The target is a Knr4/Smi1-like domain-containing protein from Bacteroidota, possibly just one domain of it.

Target sequence: MKDFENILIENGWKKHIENSENSSLIFEDIEKMIGFKLPDDYSEYVQNFYGGENFIGNEYIILWDLNDLVEYNQDYEIIQNLKNIIGIGGNGGGEFIGIEYLKDSEYRIVLCPLIGMNEKDFMEIGSSFSDFLMRLQLGKNWFK

Starting nanobody, numbered sequentially along the chain: EVQLVESGGGLVQAGGSLRLSCVASGIIFKFQRMAWYRQPPGNERDWVATIGFRKTKYADSVKGRFTVSRDNAKNTLYLQMNSLEPEDTATYYCWDYAYQIWGQGTLVTVSS

Computed backbone of the complex, before any changes:
């Protein structure tokens, strides 16, 4: 679990020193909007880190702040066009990174085009947020 | 429908300033990586500056003189150019990494 924090810190993400936001209310709003609970490892990230962008391994990664989630998902119409998913960032090249709820508190991390987004185009890039970051650190890439 | 339109180019004396604008339409703008490039007469297109989610980057030749910024409410990318030199003469283009599109360009001419 804490392995993903080291990956983020090594790649320039910054932890919060103090959080003045009421994160539990923001989480309630998010989970009401999407209809599922966020997975524990992602919830730990988004509560404890500022959003950021950098390469991790061979891929450029953007991860949003907690306060960005509702606005960006609405603006890109992710939850309007797709079911059982929330966007959490992107690759800076026209695709978003999402957490897809599967069933029974099971999730996967997917990459999906922002333009013409469709669940048939989901590419699995992790079985969890932690696994997604680990795959990147190990030099996995998703572009052939 | 997706379009970038640059404006603000013109003729300016060396040492002067200009602010270029790139208005995006049909593009969702907020966390997108975007860039300014320039093409001097008779030369290839050169990278000038990039604005991302949390970072900006500049070519060495423009550091300290040029500033990239954006106004999300207006869907507009800006390039503030100060202390202009004749070698800054070029057609300036904006670029969107996600949509992979260029604008039409705006000409900047810096006279000595």
């Amino acid at each position: 679990m804490k392995d993903f924090e080291n990956i983020l810190i090594e790649n320039g993400w910054k932890k919060h020193i103090e959080n003045s936001e009421n994160s539990s209310l923001i989480f309630e709003d998010i989970e009401k909007m999407i209809g599922f609970k966020l997975p524990d490892d992602y919830s730990e990230y988004v509560q404890n880190f500022y959003g950021g962008e950098n390469f991790i391994g061979n891929e450029y990664i953007i991860l949003w702040d907690l306060n960005d989630l509702v606005e960006y998902n609405q603006d890109y119409e992710i939850i309007q066009n797709l079911k059982n998913i929330i966007g959490i960032g992107g690759n800076g090249g026209g695709e978003f990174i999402g957490i897809e709820y599967l069933k029974d508190s099971e999730y996967r991390i997917v990459l999906c085009p922002l333009i013409g987004m469709n669940e048939k185009d989901f590419m699995e890039i992790g079985s969890s947020f932690s696994d997604f970051l680990m795959r990147l650190q190990l030099g996995k890439n998703w572009f052939k | 429908e997706v379009q970038l339109v640059e404006s603000g180019g013109g003729l300016v004396q060396a040492g002067g300033s200009l602010r270029l604008s790139c208005v995006a339409s049909g593009i969702i703008f907020k966390f997108q990586r975007m860039a300014w490039y320039r093409q001097p007469p008779g030369n290839e297109r050169d990278w000038v500056a990039t604005i991302g989610f949390r970072k900006t980057k500049y070519a060495d030749s423009v550091k300290g003189r040029f500033t990239v910024s954006r106004d999300n409410a207006k869907n507009t990318l800006y390039l503030q150019m100060n202390s202009l030199e004749p070698e800054d003469t070029a057609t300036y283009y904006c670029w969107d990494y996600a949509y992979q599109i260029w604008g039409q360009g705006t000409l900047v001419t810096v006279s000595s």

All structures here are predicted, and every verdict on binding is computed from them rather than measured.

## Round 1: G52R/Y99G

With G52R/Y99G, the nanobody is predicted to grip the target far worse. In the starting design, our baseline, G52 in CDR2 grazes target E53, and Y99 in CDR3 rests against target I115. The variant has no reliable pose. A long arginine may crowd the interface, or losing the tyrosine ring may cost too much packing.

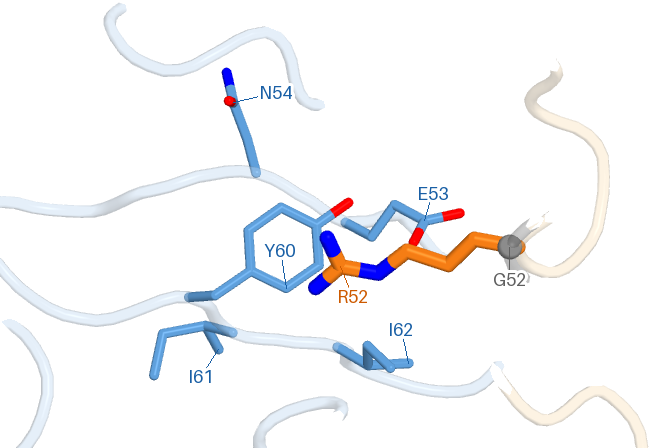
G52R laid onto the earlier pose near target E53, Y60 and I62, with the old residue gray, the new one orange and the target blue. In every panel, a dashed line is a polar contact in that particular model; the text counts only contacts that most of the models share.

## Round 2: F29L/R54S/Y99I

For predicted binding, F29L/R54S/Y99I is strongly detrimental. In the baseline, CDR1's F29 only brushes target Y76, while CDR2's R54 forms salt bridges with target D65 and D68. Serine cannot replace those charge pairs, which could explain why the variant finds no convincing placement, though the other substitutions may contribute.

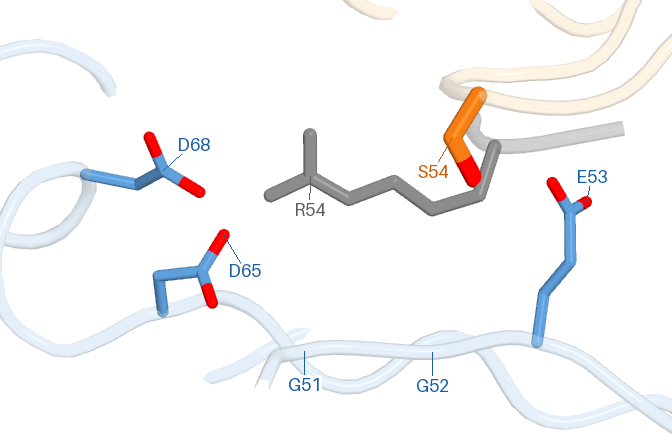
R54S overlaid on the earlier pose, with target E53, D65 and D68.

## Round 3: R54I/A98V/Y99F

Consider R54I/A98V/Y99F, which is expected to worsen binding sharply. Isoleucine removes R54's charge, valine adds bulk where CDR3's A98 skims target G92–G94 and I115, and phenylalanine drops Y99's hydroxyl. No dependable complex emerges, and the effects cannot be separated.

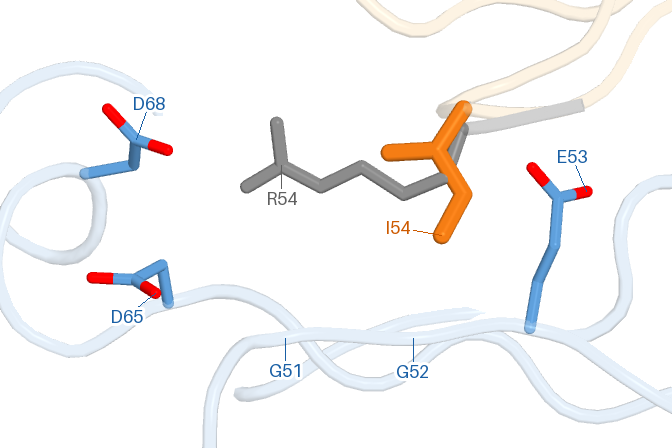
R54I beside target E53, D65 and D68.

## Round 4: K30R/Q32A/R33L

Carrying K30R/Q32A/R33L in CDR1, the nanobody is greatly improved in predicted binding and becomes the new baseline. R33 lay against target Y60 and G92, whereas L33 nestles against target F55 and Y60, an aromatic surface that plausibly suits a nonpolar side chain. R30 keeps K30's packing on target Y72 but loses its salt bridges to E71 and D75. Position 32 stays peripheral, trading light contact with target Y76 and L114 for G92.

The pose also shifts, bringing binder I28 against target G94, L114 and I115. Meanwhile, binder R54 loses its salt bridge to D65, K55 a hydrogen bond to the E53 backbone, and Y99 its packing on I115. With so much moving, no single substitution can take the credit.

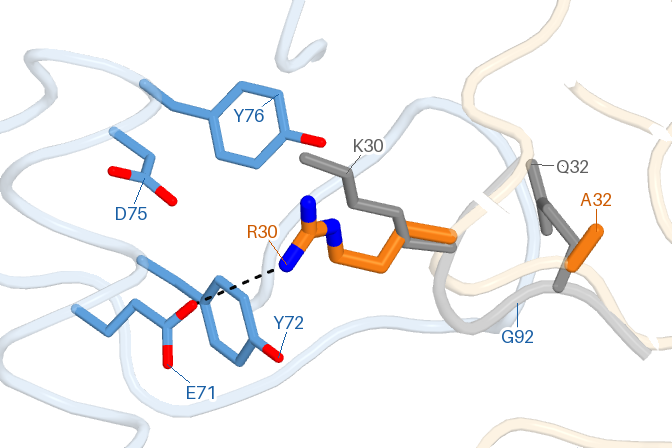
K30R and Q32A near target E71, Y72, D75 and G92, with the old binder laid onto the new pose.

## Round 5: G52S/K55A

G52S/K55A leaves the nanobody a much weaker binder in the prediction, with no settled pose. In CDR2, G52 sits lightly against target E53 and Y60, while K55 packs along E53 and hydrogen-bonds to it through the backbone. Alanine may be too short to keep that packing, or serine too large for position 52.

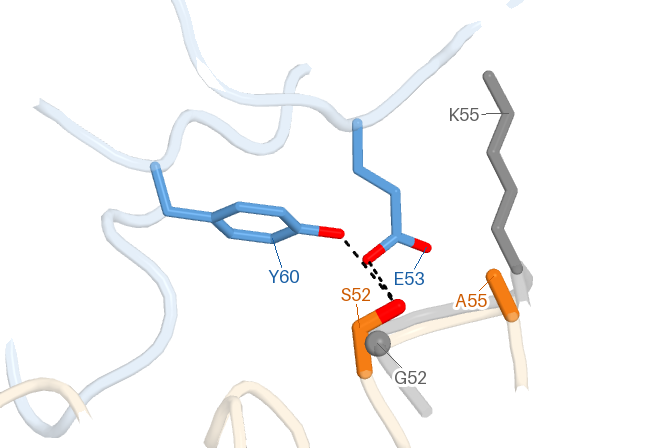
G52S and K55A with target E53 and Y60.

## Round 6: Y97F

With Y97F, the modelled grip on the target is far worse. CDR3's Y97 leans on target F55, and phenylalanine keeps the ring, yet the variant cannot be placed with confidence. The missing hydroxyl evidently matters to the prediction, but the ring contact alone does not explain why.

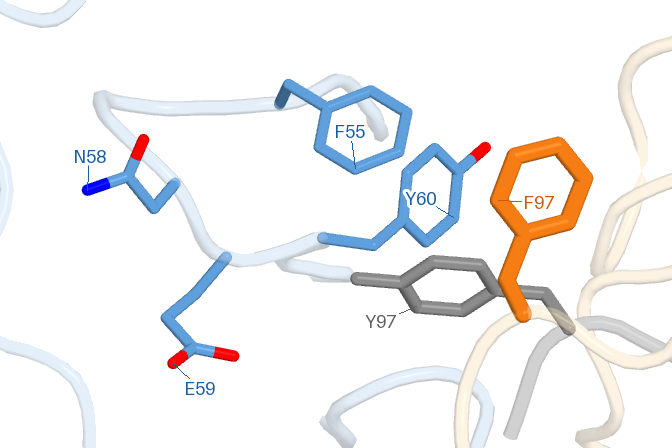
Y97F near target F55, N58 and Y60.

## Round 7: K55M

For predicted binding, K55M is beneficial, and it joins the baseline. Methionine keeps both the backbone hydrogen bond and the packing with target E53, so the contacts do not explain the gain. Lysine had no salt bridge here, and an uncharged chain of similar length may offer the same packing with less cost for shedding water.

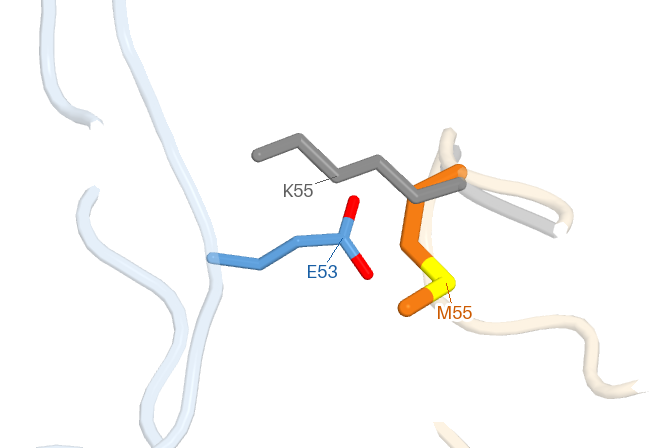
K55M alongside target E53.

## Round 8: L33M

Consider L33M, which the model expects to weaken binding greatly. Methionine still lies against target F55 and Y60, and it adds a backbone-to-backbone hydrogen bond with target G92. Elsewhere, binder I28 gains contact with target Y76, while binder Y99 loses a hydrogen bond to the backbone of target G93. These trades do not obviously account for so large a drop, but compact, branched leucine may fit the aromatic surface more snugly.

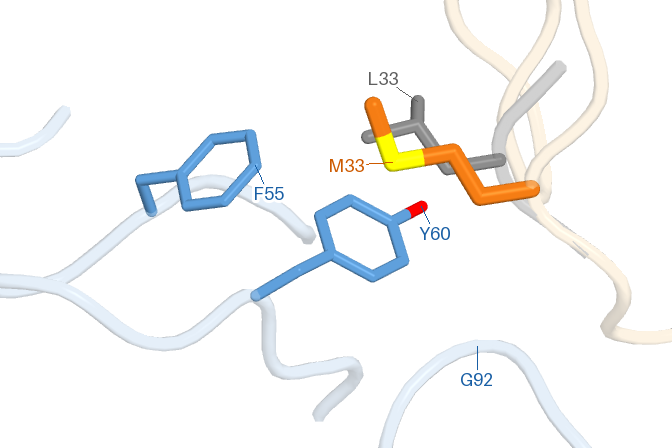
L33M with target F55, Y60 and G92.

## Round 9: G52N

Carrying G52N, the nanobody is severely impaired in predicted binding relative to the baseline, and no trustworthy pose remains. This time position 52 changes alone. Glycine's faint contact with target E53 and Y60 may reflect a gap too narrow for a side chain, or CDR2 may need a backbone shape that glycine permits.

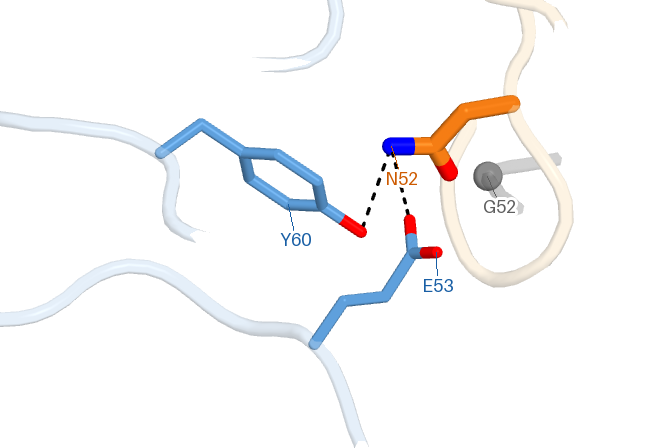
G52N next to target E53 and Y60.

## Round 10: I28W/G52H/A98L

I28W/G52H/A98L leaves the nanobody a far weaker predicted binder. All three add bulk: at I28, which fits against target G94, L114 and I115, at the sensitive G52, and at A98, which skims target G92 and G93. The variant has no clear placement, but since changing position 52 could be enough to cause that, we learn little about the other two.

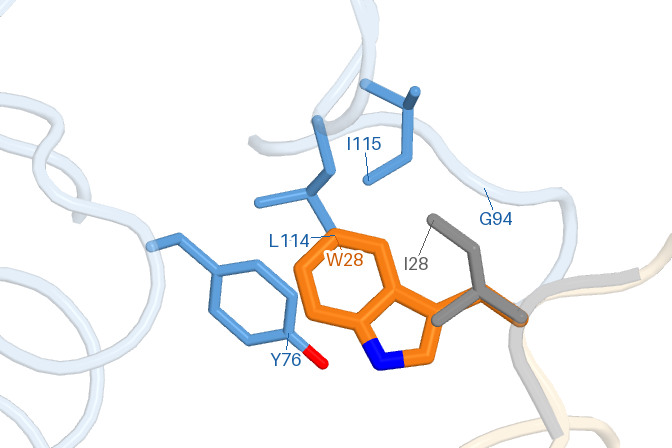
I28W superimposed on the earlier pose, with target Y76, G94, L114 and I115.

## Round 11: M34L/Y97W

With M34L/Y97W, the nanobody is predicted to grip better, and both substitutions enter the baseline. Position 34 in CDR1 makes no consistent target contact before or after. In this baseline, Y97 both packs against target F55 and hydrogen-bonds to the backbone of target N58. Tryptophan keeps only the packing, so that bond is not indispensable. Its broader ring may compensate in a way phenylalanine could not, although L34 could also help by shaping the nanobody internally.

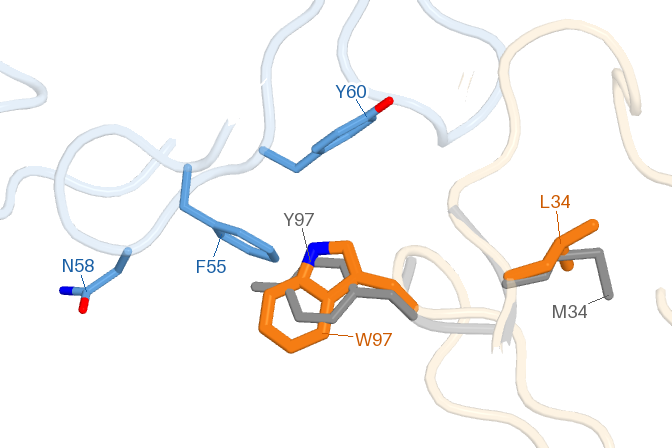
Y97W and M34L, with target F55, N58 and Y60.

## Round 12: R30K/A32L/G52H

For computed binding, R30K/A32L/G52H is highly detrimental, leaving no credible pose. By now, baseline R30 forms a salt bridge with target D75 as well as resting on Y72. Lysine keeps the charge, while leucine adds bulk where A32 grazes target G92. Given round 9, histidine at position 52 is a likely contributor, though it is not isolated.

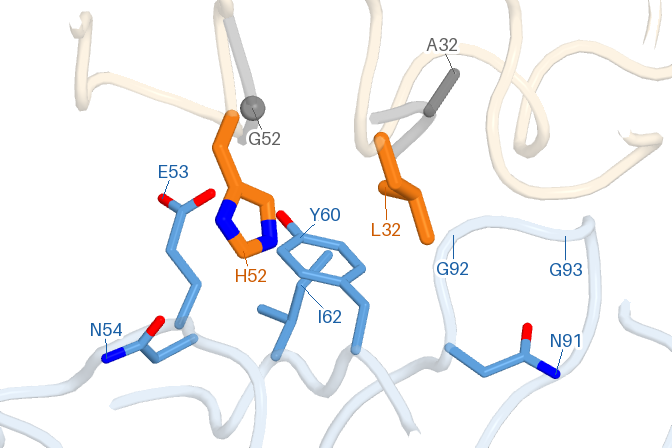
G52H and A32L laid onto the earlier pose near target E53, Y60 and G92.

## Round 13: G52F/R54Y

Consider G52F/R54Y, which is predicted to worsen binding drastically. Phenylalanine puts a ring where glycine just reaches target E53 and Y60, and tyrosine cannot reproduce R54's salt bridge with target D68. Either could explain the lack of a reliable complex.

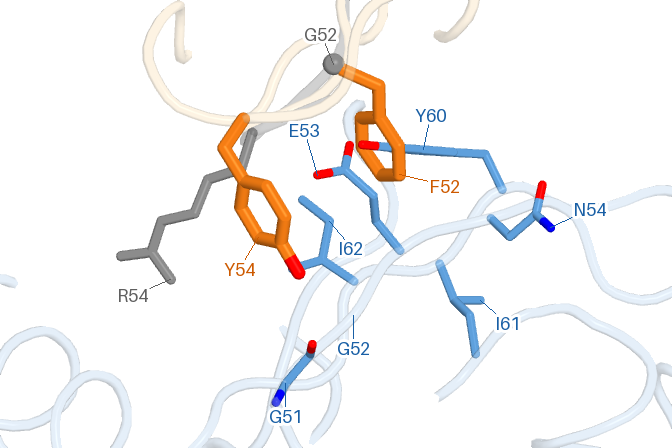
G52F and R54Y overlaid on the earlier pose, with target E53, Y60 and I62.

## Round 14: G52L

Carrying G52L, the nanobody falls far below the baseline in predicted binding, again without a dependable pose. Nonpolar leucine fares like polar asparagine beside target E53 and Y60, suggesting that space or backbone shape matters more here than polarity.

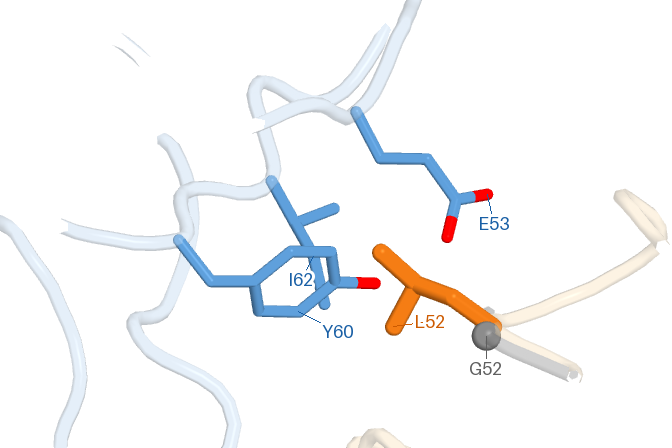
G52L superimposed on the earlier pose near target E53, Y60 and I62.

## Round 15: A32M/M55L/A98K

A32M/M55L/A98K leaves the nanobody a weaker binder in the model. M32 brushes target G92 as alanine did, and L55 preserves the contacts with target E53. K98 now presses against G92, while binder Y99's hydrogen bond moves from the backbone of target G93 to that of G94. Lysine may be nudging CDR3 out of its preferred position, but the contacts do not single out a cause.

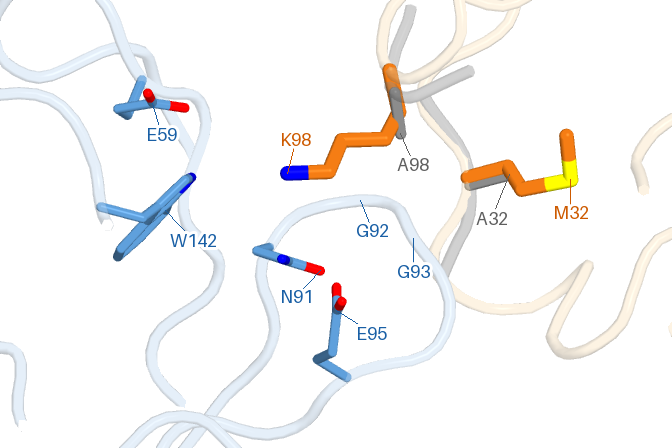
A98K and A32M near target E59, G92, G93 and E95.

## Round 16: I28N

With I28N, the predicted grip is worse. CDR1's I28 lies against target G94, L114 and I115, whereas asparagine keeps only G94. A polar amide probably makes a poor partner for those two nonpolar side chains.

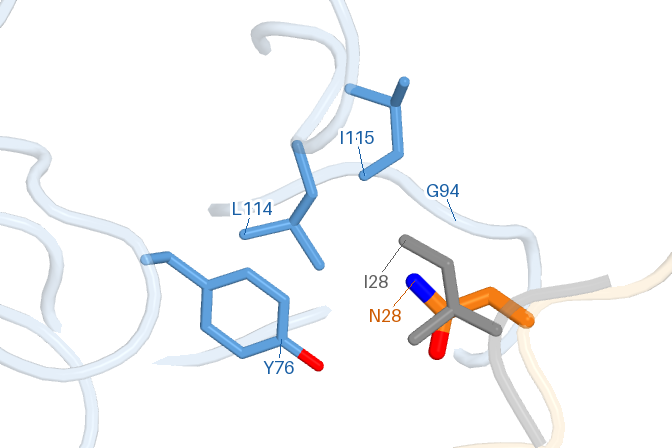
I28N with target Y76, G94, L114 and I115.

## What this target wants

The best design is the round 11 baseline, carrying K30R/Q32A/R33L/M34L/K55M/Y97W. It has a confidently modelled interface and is predicted to bind far better than the starting nanobody.

Final sequence: EVQLVESGGGLVQAGGSLRLSCVASGIIFRFALLAWYRQPPGNERDWVATIGFRMTKYADSVKGRFTVSRDNAKNTLYLQMNSLEPEDTATYYCWDWAYQIWGQGTLVTVSS

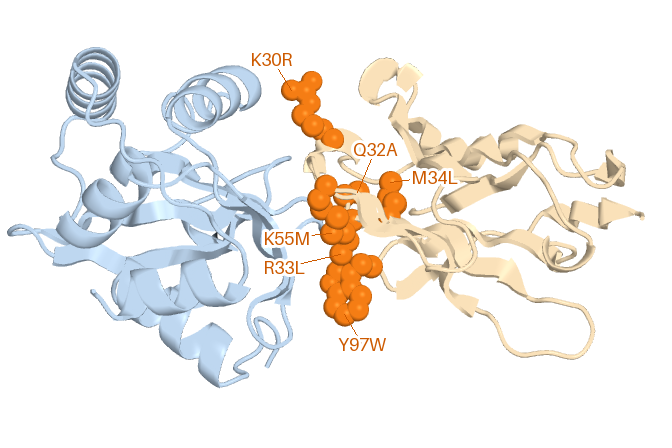
The whole final complex, with the target pale blue, the binder pale orange and side chains that differ from the start as orange spheres.

The predictions favor nonpolar side chains across the target's hydrophobic surface: I28 against target L114 and I115, and L33 and W97 against target F55, with L33 also reaching Y60. Binder F31 and F53 both cover target I62, W64 and Y72, though neither was varied.

In CDR2, they favor glycine at 52 and uncharged M55 along target E53, to which binder residues 53–55 make backbone hydrogen bonds. Positive charge appears useful where it finds a partner, R30 with target D75 and R54 with target D68, and binder Y99 hydrogen-bonds to the backbone of target G93. Those three positions changed only alongside others, so their individual importance is less certain, as is the case for keeping alanine at 32 and 98.

The predictions argue most clearly against adding a side chain at 52, and against asparagine at 28, methionine at 33 and phenylalanine at 97.